The target is a beta-1,3-N-acetylglucosaminyltransferase family protein from the IRL clade.

Target sequence: MSDPTTKILTLVFFLVLVSQGYSECSLSDLHVTQHPTGIEINQNPEFLVIISNNCPCAQKNVKLECLNFQTVEPIDPSILSVSGDVCIVKGGQPIASGDVSVTFKYAWPHTFPLNPISSDSVC

Starting binder, a nanobody (numbered sequentially, not by an antibody scheme): EVQLVESGGGLVQAGGSLRLFCAASGFTVGDYVMAWLRQAPGKRREWVALIEDNGLTVYADSVKDRFTISRDNAKNTVSLQMNSLKPEDTAIYFCARIGSADDILWGQGTQVTVSS

Predicted complex (target, then binder):
Amino acid sequence: MSDPTTKILTLVFFLVLVSQGYSECSLSDLHVTQHPTGIEINQNPEFLVIISNNCPCAQKNVKLECLNFQTVEPIDPSILSVSGDVCIVKGGQPIASGDVSVTFKYAWPHTFPLNPISSDSVC
Amino acid sequence: EVQLVESGGGLVQAGGSLRLFCAASGFTVGDYVMAWLRQAPGKRREWVALIEDNGLTVYADSVKDRFTISRDNAKNTVSLQMNSLKPEDTAIYFCARIGSADDILWGQGTQVTVSS
């Protein structure tokens, strides 16, 4: 039969795992997709960017990698702004849990990676 | 043959509704990103609505809360329900299958005219 120490360690291990999964989001819970719209702006293809948060918690201070990001179609800085090699989403404001939280468009001869690189969970 | 055929366009009074249909052949609409775009006379084509293969829908600000994109995998169609139509919605509406920037399949378009 299992002894009390084994039962206590098993319970503590389970509680730690539940706490970790409940209290934090992963960057992989932020999904960024880009689709060409089929439209050209000043002879540059336009891309629609969709950011969604699949974590049950909101995520704030979301930053994307965007080295050398450029666009001939201006983006509202409150939606996306460039700070060095990173782009700041919604000025760091929370991105709610849900199917679609943020969209914007840019136009350039090619896409940029725009991968999430940091965020803070808001549970 | 891979193609898209739009239907459902026509003349409607301001404030009215129309439903556009896009029938696909040669591929399954549920496996692709599908979109509706429009081109008004003398204007550039603009994006209107998009549905991702996972079912996520997004809309241009000008049509949000008035238009609804949906897909019927059994009929292999994508549709656009357009409510509260305005004269500025007058355009040729195109269905598209979105791939890379060099791989977009277009339909022939269907005319929507909204009279005041």

All structures and all effects on binding described here are computed, not measured.

The first candidate carries G30S and A101V. In the starting binder, G30 in CDR1 makes no lasting contact with the target, while A101 in CDR3 rests against target P36. Is this variant predicted to lose affinity?

No, it is predicted to gain affinity, and both mutations are kept. V101 still meets P36 and also reaches target P45 and F47, while S30 stays out of contact. Valine's extra methyl groups plausibly cover more of this nonpolar patch, though a contribution from G30S cannot be excluded.

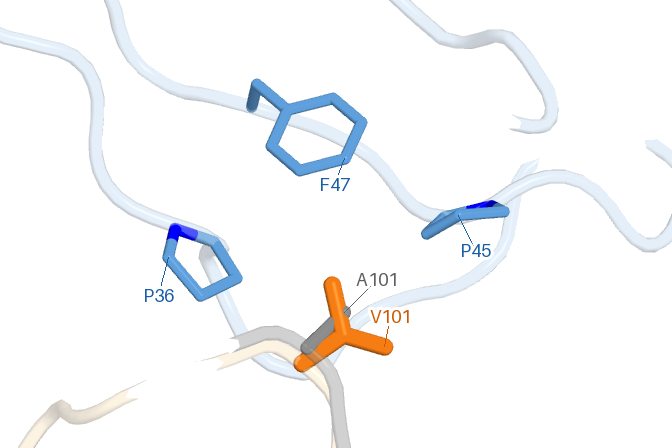
Binder mutation A101V, with the old side chain in gray, the new one in orange, and target P36, P45 and F47 in blue. Throughout, dashed lines are the polar contacts of just the one model drawn; the text goes by what most predictions agree on, which may be fewer bonds.

Next come E52F and I98V. Binder E52, in CDR2, hydrogen-bonds to target T33 and H35 and leans on the histidine, while binder I98, in CDR3, touches target P36. True or false: these mutations would boost predicted affinity?

False; predicted affinity falls far below that of the best design so far, and the complex cannot be modelled reliably. Phenylalanine cannot form glutamate's hydrogen bonds and valine has less reach than isoleucine, so either change could be responsible.

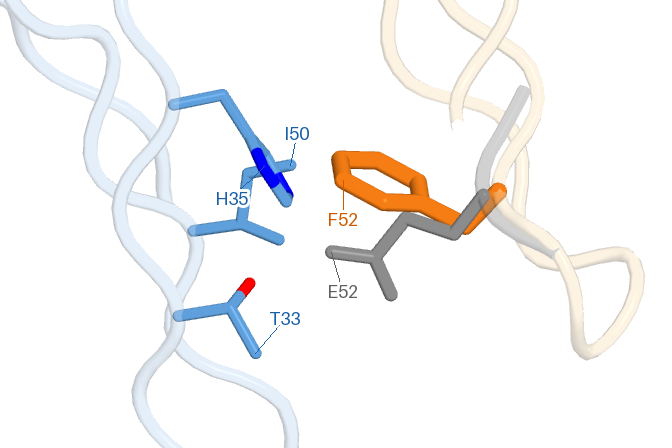
E52F beside target T33, H35 and I50, with the variant overlaid on the earlier design's pose.

Another candidate pairs V33L with I98V. Binder V33, in CDR1, sits against target H35, and binder I98 against the neighbouring P36. What consequence does this pair have for predicted binding?

Predicted binding becomes much weaker, with no dependable placement of the binder. Leucine may crowd H35. I98V has now appeared in two poor candidates, but without a test on its own it cannot take the blame.

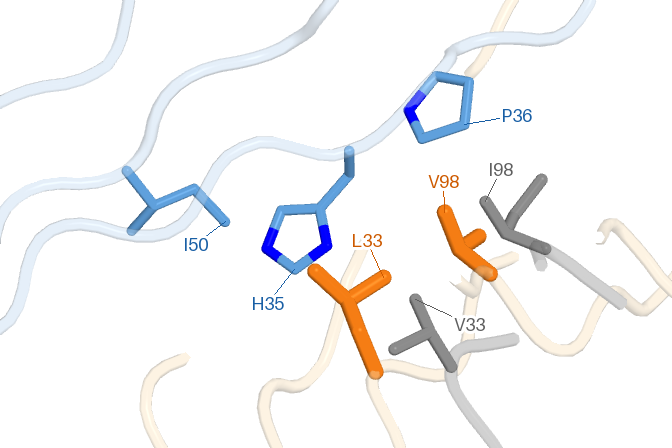
I98V and V33L with target H35, P36 and I50.

S100D and I104L both alter CDR3, where binder S100 only grazes target P36 and binder I104 packs against it. Does this variant lose predicted affinity?

Yes, affinity is predicted to drop. D100 still skims the proline and L104 still rests on it, so the contacts do not explain the loss. The added negative charge or leucine's different branching might suit the loop less well.

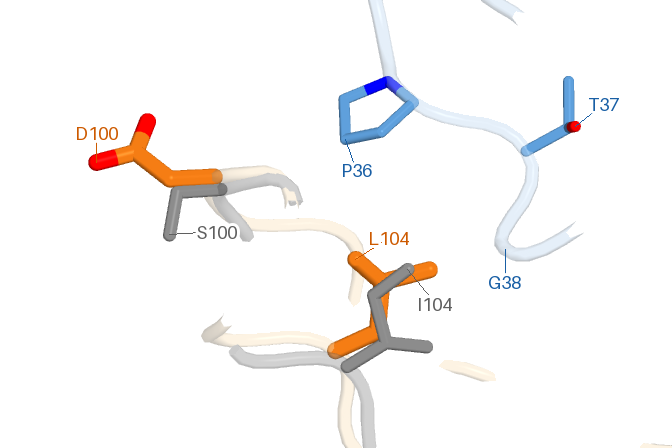
I104L and S100D near target P36, T37 and G38.

L50G and E52G remove two CDR2 side chains from the binder. Both L50 and E52 lie against target H35, and E52 also hydrogen-bonds to it and to target T33. True or false: the glycines would raise computed affinity?

False; computed affinity goes down sharply, and no convincing bound arrangement emerges. The glycines probably leave H35 uncovered and may also make CDR2 too flexible.

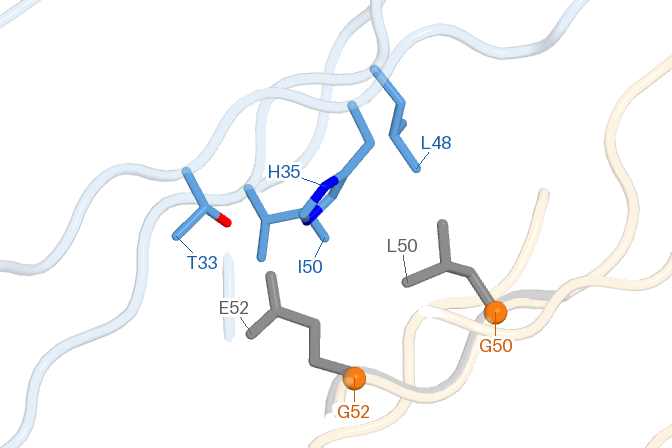
E52G and L50G superimposed on the earlier design's pose, with target T33, H35, L48 and I50.

Now consider V33P with T57R. Binder V33 contacts target H35, whereas binder T57, in CDR2, has no consistent partner on the target. What do these mutations do to modelled binding?

Modelled binding becomes stronger, and both are carried forward. P33 keeps the contact with H35, which binder I98 now touches too, and R57 remains unengaged. Proline may stiffen CDR1 while offering the histidine a compact nonpolar surface, but an indirect effect of the arginine is also possible.

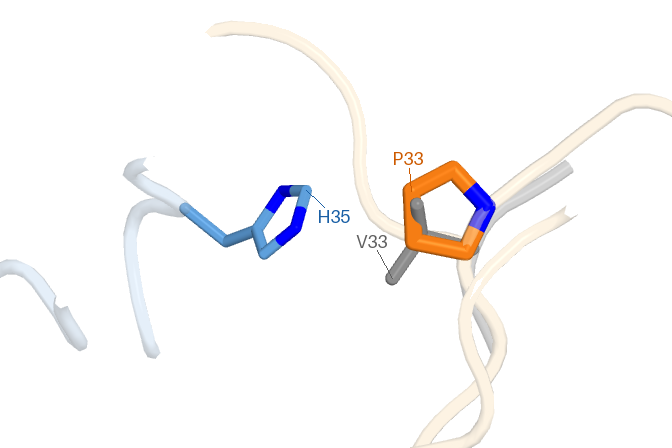
V33P next to target H35.

The following candidate combines E52M and V58G in CDR2. In the best design so far, E52 hydrogen-bonds to target T33 and H35 and lies against target H35 and I50, while binder V58 touches target I50 and T103. Is the variant expected to lose affinity?

Yes, a large loss is expected, and the binder's position becomes uncertain. Methionine gives up the polar contacts and glycine leaves no side chain to cover I50. Either could matter.

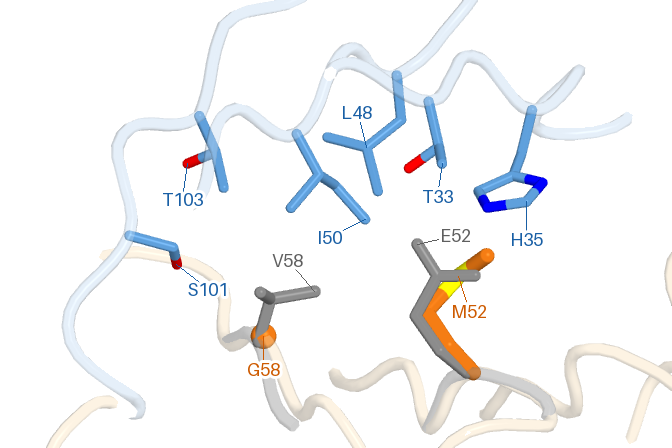
E52M and V58G laid over the earlier design's pose, with target T33, H35, I50 and T103.

I98K and I104V change the binder's CDR3, where I98 meets target H35 and P36, and I104 meets P36. True or false: this pair would boost the binder's predicted affinity?

False; predicted affinity goes down steeply, leaving no trustworthy structure to inspect. A likely cost is placing lysine's charge where a hydrocarbon side chain was packed, and the shorter valine may loosen the hold on P36.

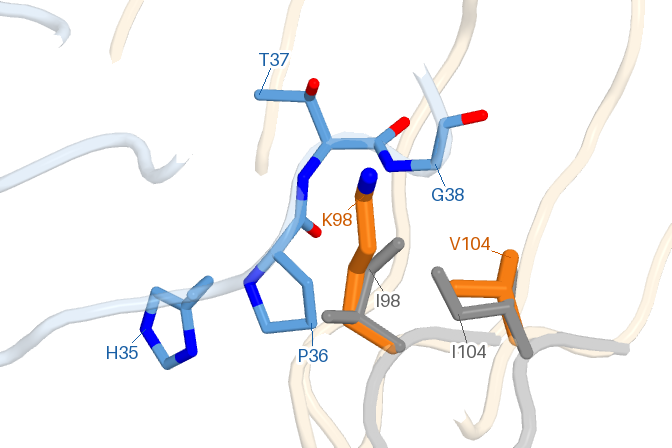
I98K and I104V on the earlier design's pose, beside target H35, P36, T37 and G38.

Take E52V with I98T. Binder E52 has its hydrogen bonds to target T33 and H35 and its packing against H35 and I50, and binder I98 lies against target H35 and P36. What consequence do the mutations have for computed binding?

Essentially none; computed binding is about the same, and the pair is not adopted. V52 touches H35 without the hydrogen bonds, and T98 only brushes target P36, T37 and G38. Binder P33, V58 and I104 lose contacts, but framework residues L37, R45 and W47 gain them with target G38, I39 and T37, respectively. That new packing may offset the losses, and the glutamate's hydrogen bonds appear replaceable in this setting.

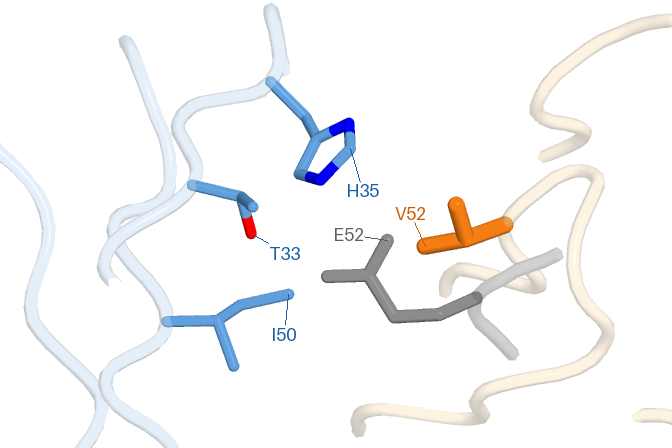
E52V with target T33, H35 and I50.

E52D and L56N come next. One shortens the binder glutamate that bonds to target T33 and H35, and the other replaces a CDR2 leucine resting on target D99. Does this variant lose modelled affinity?

Yes, modelled affinity is much lower. D52 touches H35 but makes neither hydrogen bond, and N56 lies against target D99 and V100. Binder I98 also loses H35, and binder I104 loses target P36. Aspartate may be too short to reach its partners, leaving an unsatisfied charge at the interface, a penalty that valine would not pay. The share due to L56N is unknown.

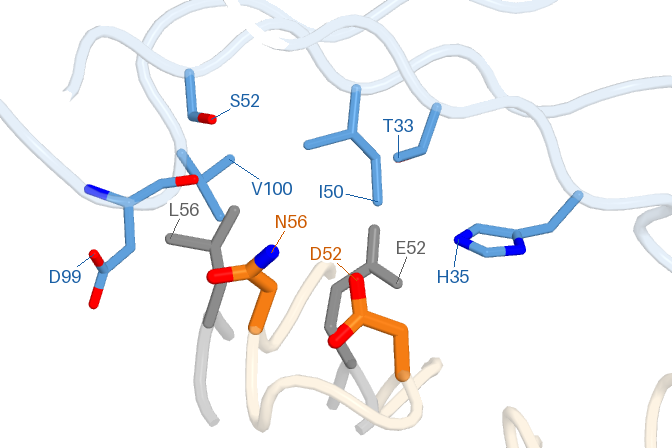
E52D and L56N among target T33, H35, I50, S52, D99 and V100.

N54S and V58A both fall in CDR2. Binder N54 has no stable contact with the target, while binder V58 sits against target I50 and T103. True or false: these smaller side chains would increase predicted affinity?

True, predicted affinity goes up, and this becomes the best design so far. A58 keeps I50 but lets go of T103, and S54 stays free. Binder W47, E52 and L56 gain packing against target T33, T37 and S52 (W47 on T37, E52 on T33), while binder I98 parts from target H35. Alanine may let the surrounding surface settle closer, although N54S could also help by shaping the loop.

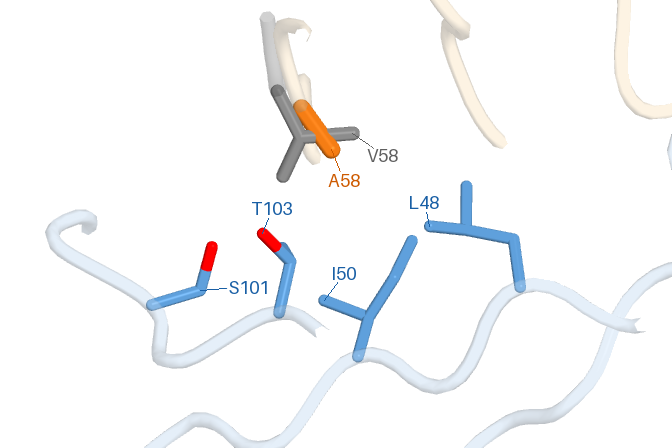
V58A facing target L48, I50, S101 and T103.

A further candidate carries L50K and I104V. Binder L50 now nestles against target H35 and L48, and binder I104 against target P36. How does predicted binding respond?

Predicted binding becomes far weaker, and the binder cannot be placed with confidence. Burying lysine's charge beside L48 is probably costly. Together with the earlier glycine, this suggests that position 50 needs nonpolar bulk, though neither mutation is tested alone.

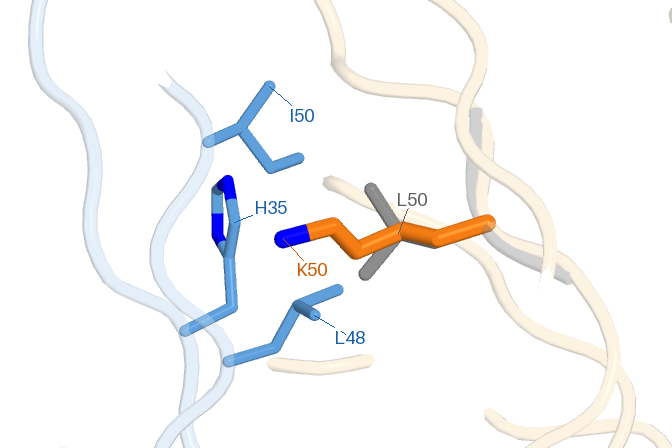
L50K overlaid on the earlier design's pose, with target H35, L48 and I50.

P33Y and I104K replace the binder proline that touches target H35 and the binder isoleucine that touches target P36. Is this variant predicted to lose affinity?

Yes, the predicted loss is large, and there is no reliable model of the complex. Tyrosine may be too big for a site that accommodates valine and proline, as leucine may have been. Lysine also seems a poor partner for the nonpolar ring of P36.

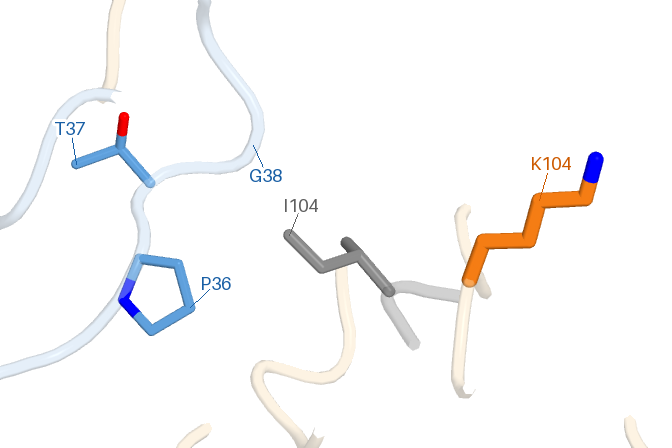
I104K placed on the earlier design's pose, near target P36, T37 and G38.

A58V restores the earlier valine, this time alongside I98Q. Binder A58 contacts target I50, and binder I98 contacts target P36. True or false: the pair would boost computed affinity?

False; computed affinity goes down. V58 regains target T103, and Q98 trades packing for a hydrogen bond to the backbone of P36. Binder W47 loses target T37 and binder L56 loses target S52, contacts that arrived with the alanine. This fits the idea that valine holds the surfaces apart, but the glutamine may cost something too.

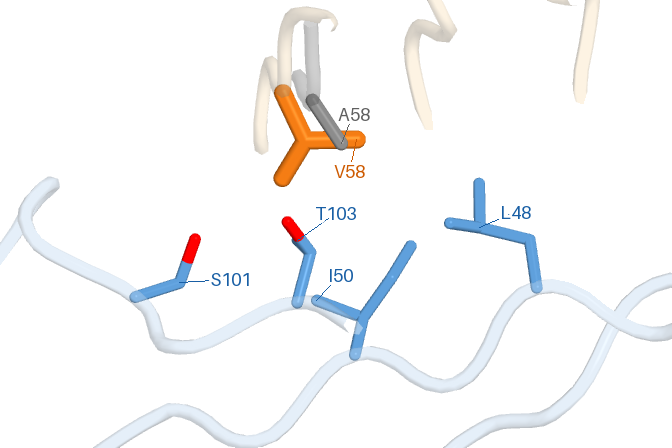
A58V with target L48, I50, S101 and T103.

Consider L56H with S100Q. Binder L56 rests on target S52, and binder S100 lies at the edge of target P36. What consequence do these mutations have for modelled binding?

Modelled binding becomes much weaker. H56 hydrogen-bonds to the target's S52 and N54, and Q100 remains marginal. Meanwhile binder L37, L50 and W106 lose target I39, L48 and G38, respectively. The new polar contacts may come with a shift that sacrifices more valuable packing.

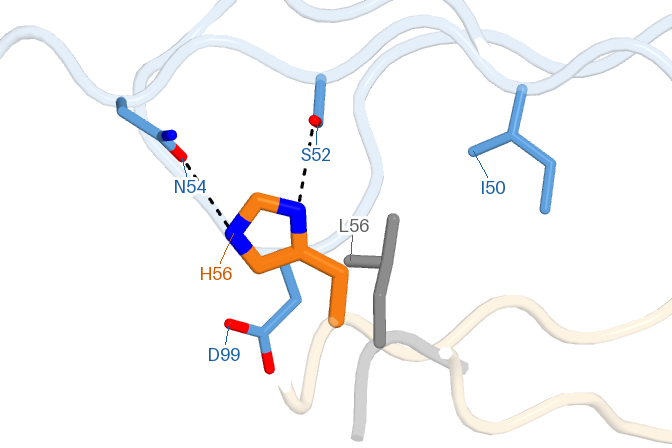
L56H near target I50, S52, N54 and D99.

E52F returns, now with G99R. Binder E52 packs against target T33, H35 and I50 and hydrogen-bonds to T33 and H35, while binder G99, in CDR3, scarcely meets target P36. Is this variant expected to lose affinity?

Yes, expected affinity falls a long way. F52 covers the same residues without hydrogen bonds, and R99 just grazes H35. Binder W47 gains target K105, but binder L50, L56 and I104 lose target L48, S52 and P36, respectively. Since valine is tolerated at position 52 in an earlier candidate, the ring's bulk or the arginine may matter more than the missing bonds.

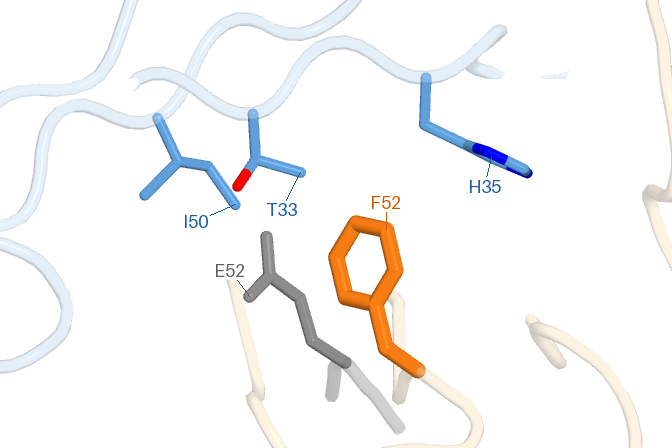
E52F with target T33, H35 and I50.

I98R and S100F put larger side chains into CDR3, where binder I98 presses on target P36 and binder S100 lightly touches it. True or false: they would raise predicted affinity?

False; predicted affinity goes down greatly. R98 hydrogen-bonds to the P36 backbone and lies against target T37, while F100 finds no steady partner. Binder V101 loses target P45 and F47, and binder I104 loses P36, which suggests that the larger residues pull CDR3 off its nonpolar patch.

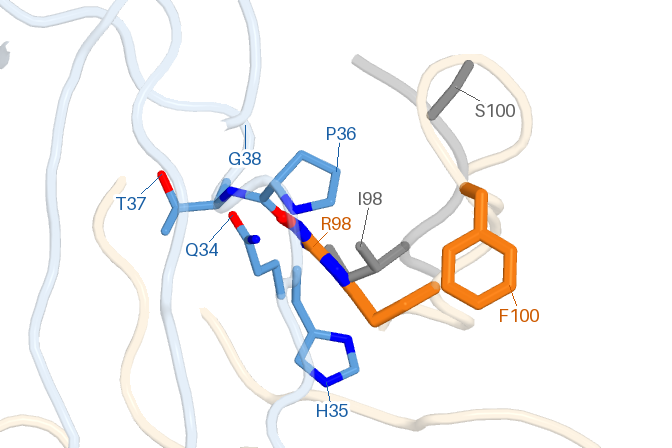
I98R and S100F beside target Q34, H35, P36, T37 and G38.

The best design overall carries G30S, V33P, N54S, T57R, V58A and A101V. It is predicted to bind far better than the starting nanobody, and its interface is modelled with confidence.

Its sequence: EVQLVESGGGLVQAGGSLRLFCAASGFTVSDYPMAWLRQAPGKRREWVALIEDSGLRAYADSVKDRFTISRDNAKNTVSLQMNSLKPEDTAIYFCARIGSVDDILWGQGTQVTVSS

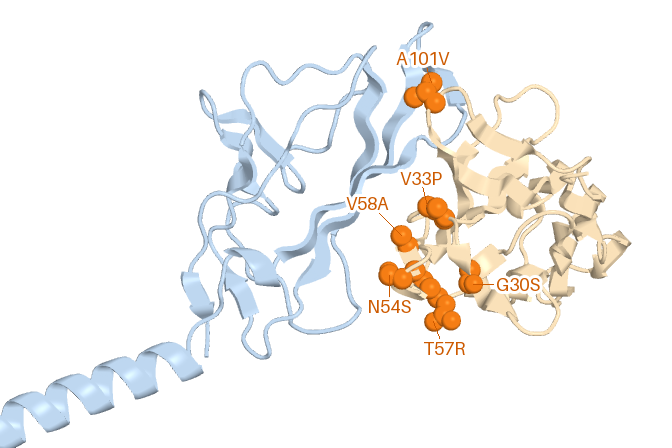
The whole final complex, with the target in pale blue, the binder in pale orange, and side chains that differ from the start as orange spheres.

Against this target, the predictions favor close, mostly nonpolar packing around its H35 and P36, although the paired mutations make each single preference an inference. In the binder's CDR3, they favor isoleucines at 98 and 104 against P36, with a valine at 101 that extends to target P45 and F47. Around H35, they favor a compact proline at binder position 33, leucine at 50, and a glutamate at 52 long enough to hydrogen-bond to target T33 and H35. Valine at 52 holds level when paired with I98T. Binder A58 and L56 cover target I50 and S52, and framework L37, W47 and W106 complete the surface over target T37 to I39 and L48.

The predictions disfavor candidates with positive charges at binder positions 50, 98 or 104, bulky residues at 33, phenylalanine or aspartate at 52, or glycines in place of CDR2's contacting side chains. They also disfavor gaining a hydrogen bond at the expense of the packing around it.